A binder for this site on a bacterial TIR domain-containing protein must cover a surface where nonpolar and charged side chains lie side by side. Leucine, isoleucine and phenylalanine benefit from burial, whereas the neighboring glutamates and arginines are costly to remove from water unless they find polar partners.

The target sequence is: MGLCPMRIFLSHKGADKPMVREFKRTLEELGFDPWLDEDAMTAGVELERGILQGFKDSCAAVFFVTPSFQDESYLASEVNYAIQEKRAKQDRFAIVTLVFSDGPSKGIVPDLLKQYVWKEPTSEIEAFRELIRAIPIRVGSPTWK

The starting design, a 91-residue minibinder, is: SKKKKKKVKKQLKKAAAKMKDDQFSKKLKKLKKELFKAIDNDSLSKKQIKKARKKAVNEAIEMLQKLDDDKDLEVALKFARIVVKYFFENN

Predicted complex (target, then binder):
Amino acid sequence: MGLCPMRIFLSHKGADKPMVREFKRTLEELGFDPWLDEDAMTAGVELERGILQGFKDSCAAVFFVTPSFQDESYLASEVNYAIQEKRAKQDRFAIVTLVFSDGPSKGIVPDLLKQYVWKEPTSEIEAFRELIRAIPIRVGSPTWK
Amino acid sequence: SKKKKKKVKKQLKKAAAKMKDDQFSKKLKKLKKELFKAIDNDSLSKKQIKKARKKAVNEAIEMLQKLDDDKDLEVALKFARIVVKYFFENN
């Protein structure tokens, strides 16, 4: 808590990157330390280790579940790591699942994540609100005056 | 810069005036007054400026967590962005 900003792992399919980068930028502006899965990666050999460490250092994992979020080979690892961290950290870790639509197509929550409440925001600002509401912020407020 | 101080104060006043929720409107006005003092006080140490910035961000995050109305959420987020931009750019 006192050593670095609150880290948040942002899990997404590559096609969703522009939206996710906007969320990352906004979180940075508010003083958080958001990480994309690509921020946790090094060249090939250390991919799984980097992602695992990213989750261990985080207070939250956010899953941007769009209709393109259906390639499960890569994302299955991230889902499993997030659940592992949730079990270890309990109230000190949040799993935030945000489900988005693209016309008639709606993102499908991975089976393992269905054990947690997810949200279906209808706007980017609503999506951001649900993300912020879920983060386990335990910052003591300084006395002003 | 005197011009930057005047611009950020105008932006904060304009943003705070748009908040419809009664309790958070009062909270934003109070926070705005505290921020104006910090912006105007050239004698504040770096530690005091950092503390003022942290309080403003924490208050904005609390508002973002508790507000239901989309327009009020946009106001809270805009207010927070103005504060963060000013204090990060003027350190």

Every structure and binding outcome here comes from computation, not experiment. The binder initially engages the target through its third and fourth helices and the loop between them. Each variant carries substitutions in the binder and is compared with its parent, the best design so far, here called the incumbent.

The first variant has leucine in place of Phe87, a fourth-helix residue with no lasting target contact. The predicted interaction keeps roughly the strength of the incumbent, which is retained. Leucine also makes no steady contact, which probably explains the indifference.

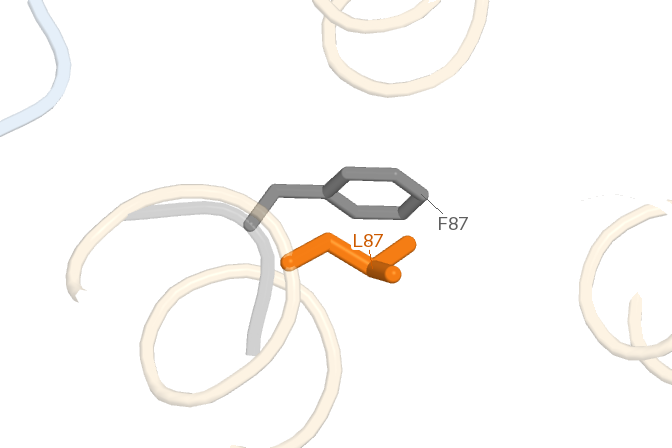
Leucine in place of Phe87, with no target residue near enough to draw; close-ups show old side chains gray, new ones orange and target residues blue. Only one of the repeated predictions is pictured each time, with dashes for its possible hydrogen bonds; some don't hold up in repeat predictions, and the text doesn't count them.

The next has phenylalanine in place of Glu74, which lies in the fourth helix against target Ile125. The computed binding verdict is unfavorable. The variant cannot be placed reliably on the target, so no contacts explain the loss.

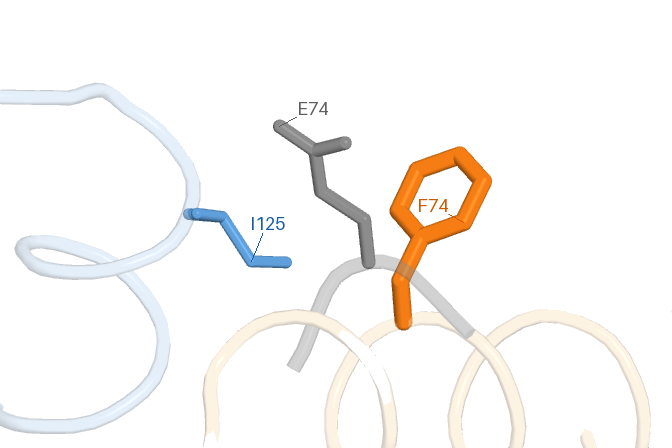
Phenylalanine in place of Glu74, beside target Ile125.

Another fourth-helix variant combines phenylalanine in place of Leu77, which touches target Thr26 and Ile125, with serine in place of Arg81, which hydrogen-bonds to Thr26 and forms a salt bridge with target Glu29. The binder's predicted hold is weaker, and its position uncertain. Either the missing charge or the bulkier ring could be responsible.

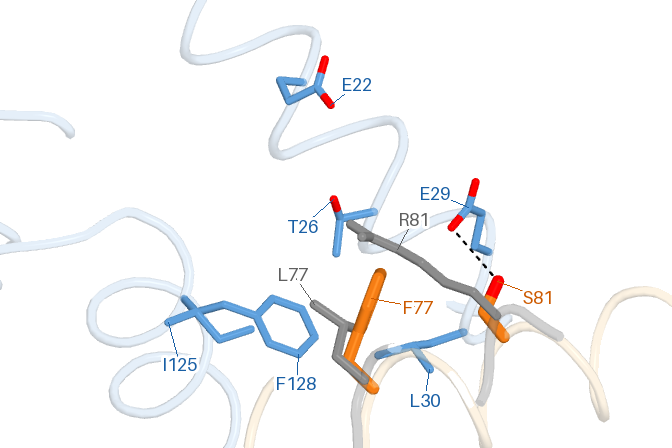
Phenylalanine and serine in place of Leu77 and Arg81, near target Thr26, Glu29 and Ile125.

On the same helix, glutamine in place of Leu73 accompanies leucine in place of Val84. The original leucine meets target Ile125 and Arg129, the valine target Glu29. If these substitutions are made, binding is expected to be poorer. No dependable arrangement emerges; a polar amide may cover Ile125 poorly, although bulk at position 84 could also matter.

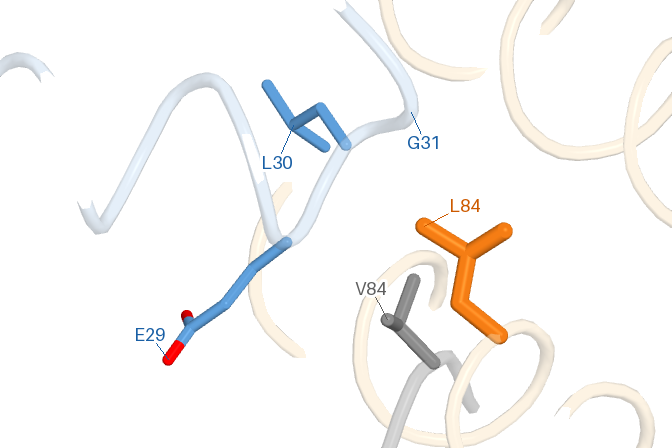
Leucine in place of Val84, near target Glu29, Leu30 and Gly31.

Glutamate in place of Gln65, in the third helix, comes with phenylalanine in place of Leu67, in the loop. Both original backbones hydrogen-bond to target Arg133, and the glutamine also bonds to the backbone of target Ile132. With these changes, the binder is predicted to bind far more loosely, without a well-defined placement. Losing the amide's hydrogen-bond donor is one possible cause, inseparable from the loop change.

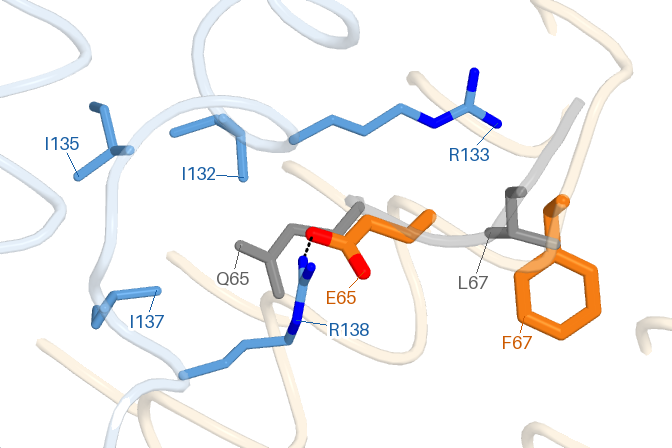
Glutamate and phenylalanine in place of Gln65 and Leu67, near target Ile132 and Arg133.

The following variant has asparagine in place of Leu64 and valine in place of Lys66, both in the third helix, and aspartate in place of Ala80, in the fourth. Leu64 grazes target Leu30, Phe128, Arg129, Ile132 and Arg133, while Lys66 just reaches Arg133 and Ala80 skims Leu30. Computed affinity is far lower than the incumbent's. No trustworthy complex results, but polar groups at positions 64 and 80 are plausibly costly beside nonpolar target residues.

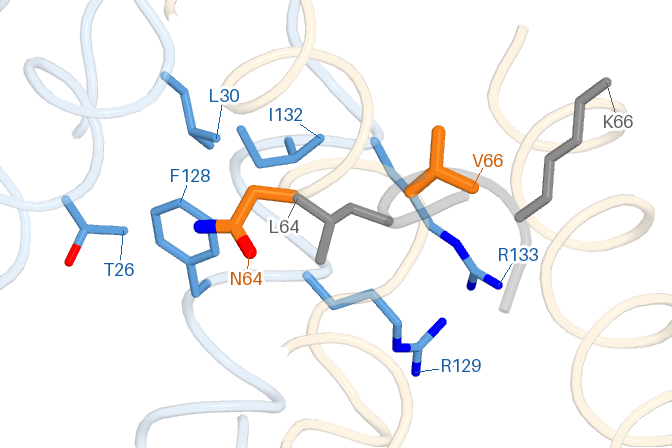
Asparagine and valine in place of Leu64 and Lys66, overlaid on the earlier complex near target Phe128, Ile132 and Arg133.

Lysine in place of Phe88 alters a fourth-helix residue that brushes target Glu29. The predicted interaction gains strength, and this variant becomes the incumbent. The lysine makes no lasting target contact, but binder Leu64 now settles against target Phe128, suggesting an indirect benefit.

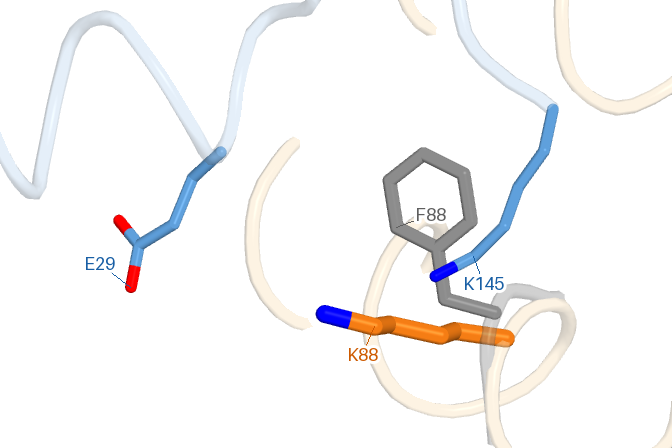
Lysine in place of Phe88, with target Glu29 and Lys145.

Next come asparagine in place of Gln65, proline in place of Lys66 and aspartate in place of Glu74. The glutamine engages target Ile132 and Arg133, the lysine skims Arg133, and the glutamate touches target Ile125. The computed verdict is strongly unfavorable, and the binder's position unresolved. Proline may disrupt the third helix, while the shortened side chains may miss their partners.

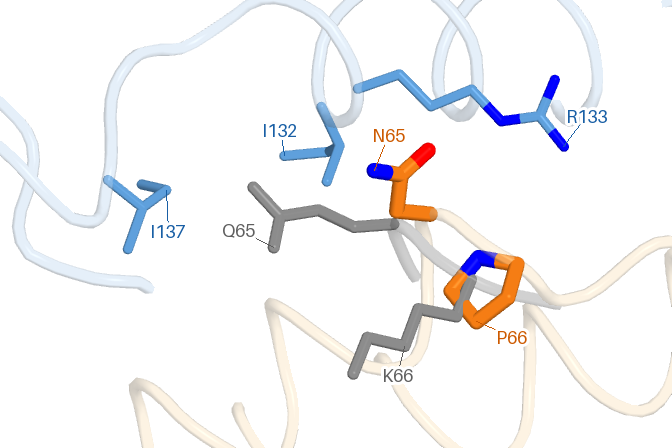
Asparagine and proline in place of Gln65 and Lys66, near target Ile132 and Arg133.

A third-helix variant has serine in place of Lys54, phenylalanine in place of Leu64 and threonine in place of Gln65. On the target, the lysine touches Gly140 and Trp144, the leucine Phe128 and Ile132, and the glutamine Ile132 and Arg133. The modelled hold is stronger, and all three substitutions are carried forward. Phe64 spans target Ile125, Phe128, Arg129 and Ile132, and its backbone, like that of Thr65, bonds to target Arg133. Ser54 has no stable contact, and binder Arg53 leaves target Trp144. The ring's broader coverage may outweigh these losses, though its contribution is not isolated.

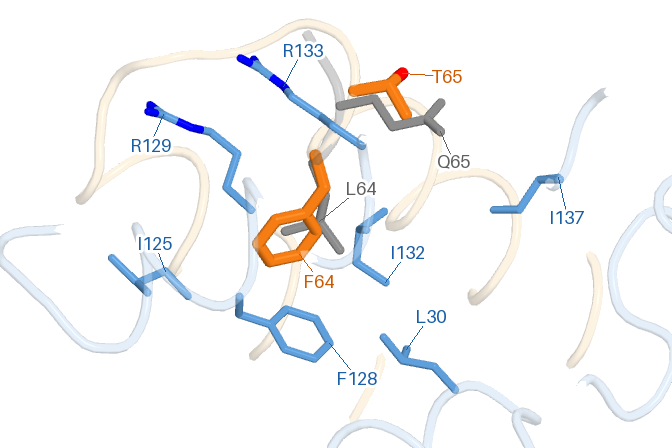
Phenylalanine and threonine in place of Leu64 and Gln65, near target Ile125, Phe128, Arg129 and Ile132.

Tyrosine in place of Asn58 changes a third-helix residue that scarcely reaches target Leu3. With this substitution, binding is expected to be poorer. The tyrosine rests on target Pro142, an added contact that does not explain the decline.

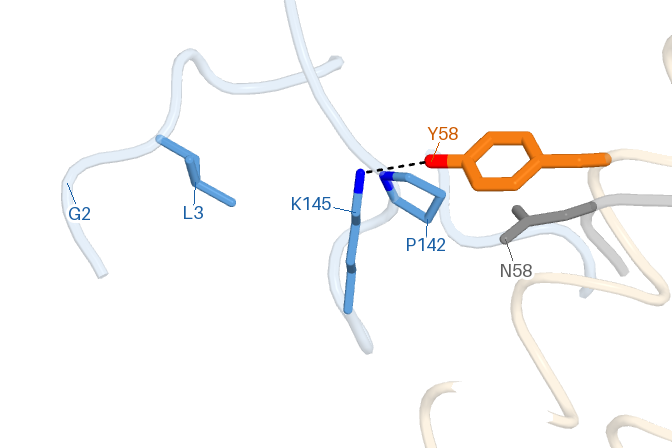
Tyrosine in place of Asn58, near target Leu3 and Pro142.

Aspartate in place of Ile61, which lies in the third helix against target Phe32, accompanies glutamine in place of Lys66, which grazes target Arg133. The binder is then predicted to bind far more loosely, with no reliable orientation. Burying a carboxylate against phenylalanine is a likely penalty, although the glutamine may contribute.

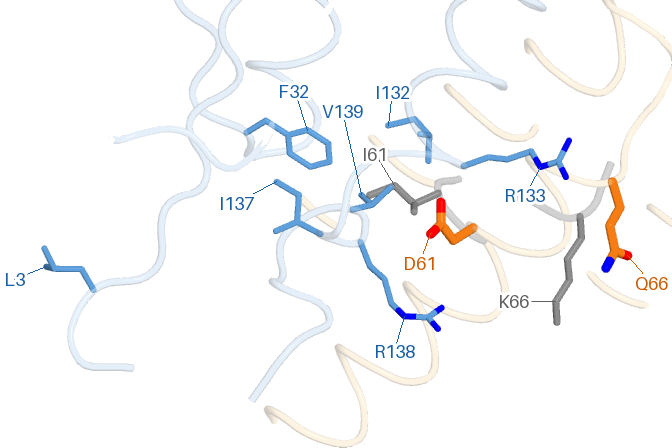
Aspartate and glutamine in place of Ile61 and Lys66, near target Phe32 and Arg133.

Another variant has glutamine in place of Phe64, which covers the target patch around Phe128, and aspartate in place of Thr65, whose backbone bonds to target Arg133. Its affinity, as modelled, is far lower. The complex is ill defined, plausibly because polar groups now face a largely nonpolar patch.

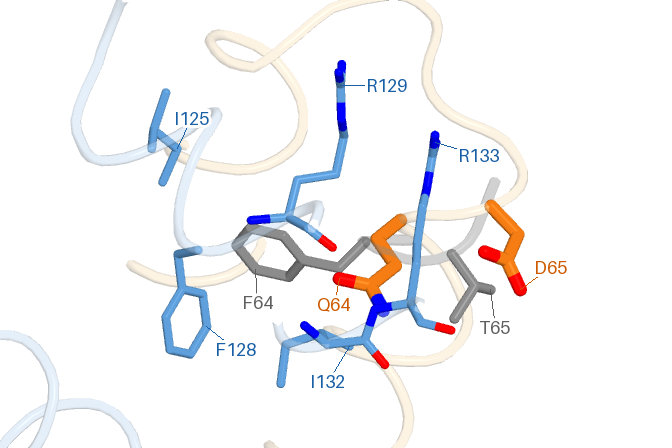
Glutamine and aspartate in place of Phe64 and Thr65, overlaid on the earlier complex near target Phe128, Ile132 and Arg133.

Tyrosine in place of Leu67, leucine in place of Glu74 and valine in place of Ala80 are tried together. The originals respectively bond through the backbone to target Arg133, touch target Ile125 and skim target Leu30. The predicted interaction loses strength. Those contacts persist, Val80 also grazes target Glu29, and binder Val84 reaches target Trp144. Binder Arg81 now approaches target Arg25, so repulsion may contribute.

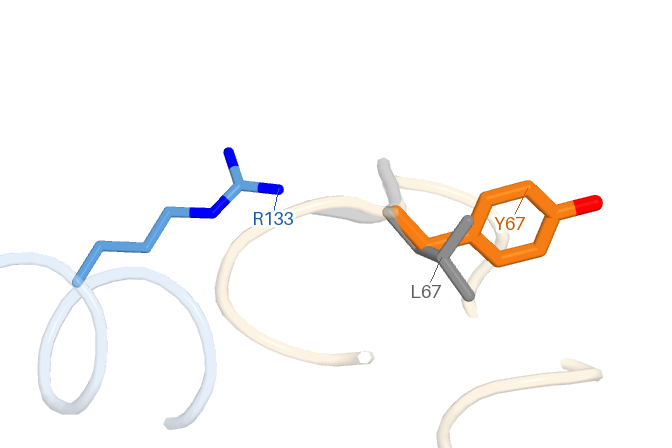
Tyrosine in place of Leu67, beside target Arg133.

Serine in place of Phe64 is combined with glutamate in place of Leu73 and glycine in place of Ala80. The phenylalanine and leucine both cover target Ile125 and Arg129, and the alanine lightly meets target Leu30. The computed verdict is strongly unfavorable, with no settled binding mode. Lost nonpolar surface and a glycine-weakened helix are both plausible causes.

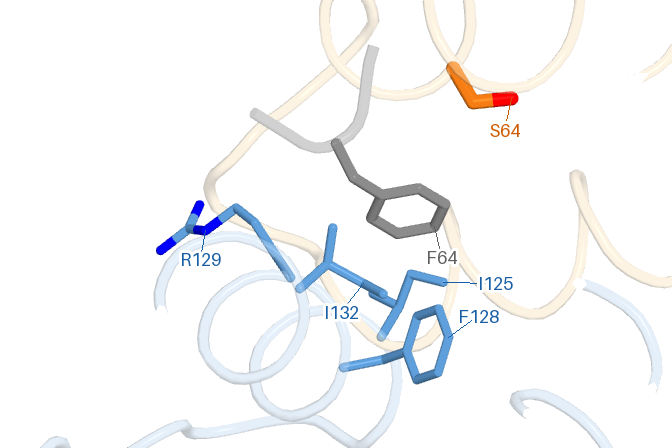
Serine in place of Phe64, overlaid on the earlier complex near target Ile125, Phe128, Arg129 and Ile132.

Phenylalanine in place of Ala80, at the edge of target Leu30, is tested alone. The predicted hold is far weaker. The ring still only grazes Leu30. Binder Val57 and Ile61 gain target Pro142 and binder Thr65 gains target Ile132, but Ile61 leaves target Phe32, and binder Phe64 loses target Arg129 and Arg133. The bulk seems to shift the binder's seating.

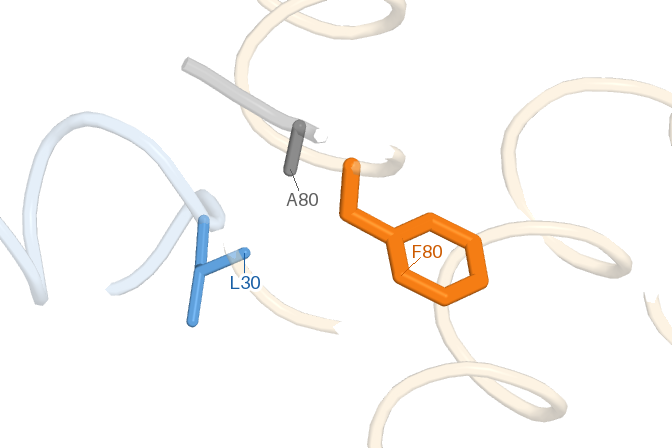
Phenylalanine in place of Ala80, beside target Leu30.

Tyrosine in place of Glu74, which touches target Ile125, is paired with lysine in place of Arg81, which bonds to target Thr26 and Glu29. If both are made, binding is expected to be better, and this variant becomes the incumbent. Tyr74 stays on Ile125, while Lys81 lies against Glu29, keeping the salt bridge but not the Thr26 bond. Elsewhere, binder Thr65 gains packing against target Ile132 and Arg133, the backbone bond of binder Leu67 moves from Arg133 to target Arg129, that of binder Phe64 disappears, and binder Val57 leaves target Leu30. Since phenylalanine at position 74 fares worse in the starting design, aromaticity alone is an unlikely explanation; the hydroxyl, the lysine or the changed background may matter.

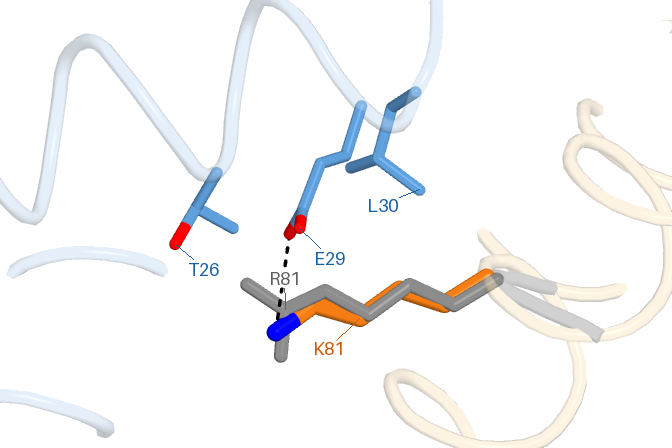
Lysine in place of Arg81, with the old binder overlaid on the new complex, near target Thr26, Glu29 and Leu30.

Leucine in place of Phe87, a residue still without a lasting target contact, is now tried in this background. The variant's predicted affinity is lower than the incumbent's. Leucine likewise stays clear, but binder Ile61 loses target Phe32 and binder Val57 gains target Val139. The once neutral substitution may act through the binder's internal packing.

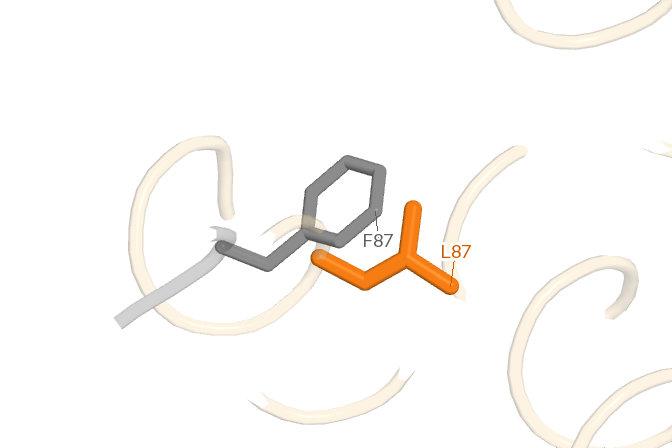
Leucine in place of Phe87, with no target residue close enough to show.

The best design overall therefore carries Ser54, Phe64, Thr65, Tyr74, Lys81 and Lys88. It has a confidently modelled interface and is predicted to bind far better than the starting design.

Its sequence is: SKKKKKKVKKQLKKAAAKMKDDQFSKKLKKLKKELFKAIDNDSLSKKQIKKARSKAVNEAIEMFTKLDDDKDLYVALKFAKIVVKYFKENN

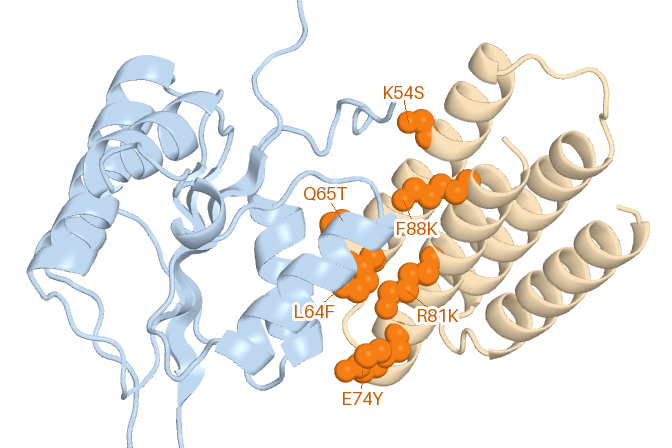
The final complex, with the target pale blue, the binder pale orange and the substituted side chains as orange spheres.

The predictions favor a nonpolar center: binder Phe64 across target Ile125, Phe128, Arg129 and Ile132, Ile61 against target Phe32, Leu73 and Tyr74 against target Ile125, and Leu77 and Val84 against target Leu30. Around it they favor complementary charges, with binder Asp68 facing target Arg129 and binder Lys81 facing target Glu29, and backbone hydrogen bonds from positions 65 and 67 to the target's arginines. They prefer lysine to phenylalanine at position 88, and binder Ala80, Asn58 and Phe87 left as they are. They disfavor a bulky ring at position 80 and, on the weaker evidence of combined substitutions, polar side chains at 61, 64 and 73, acidic ones at 65, and proline at 66.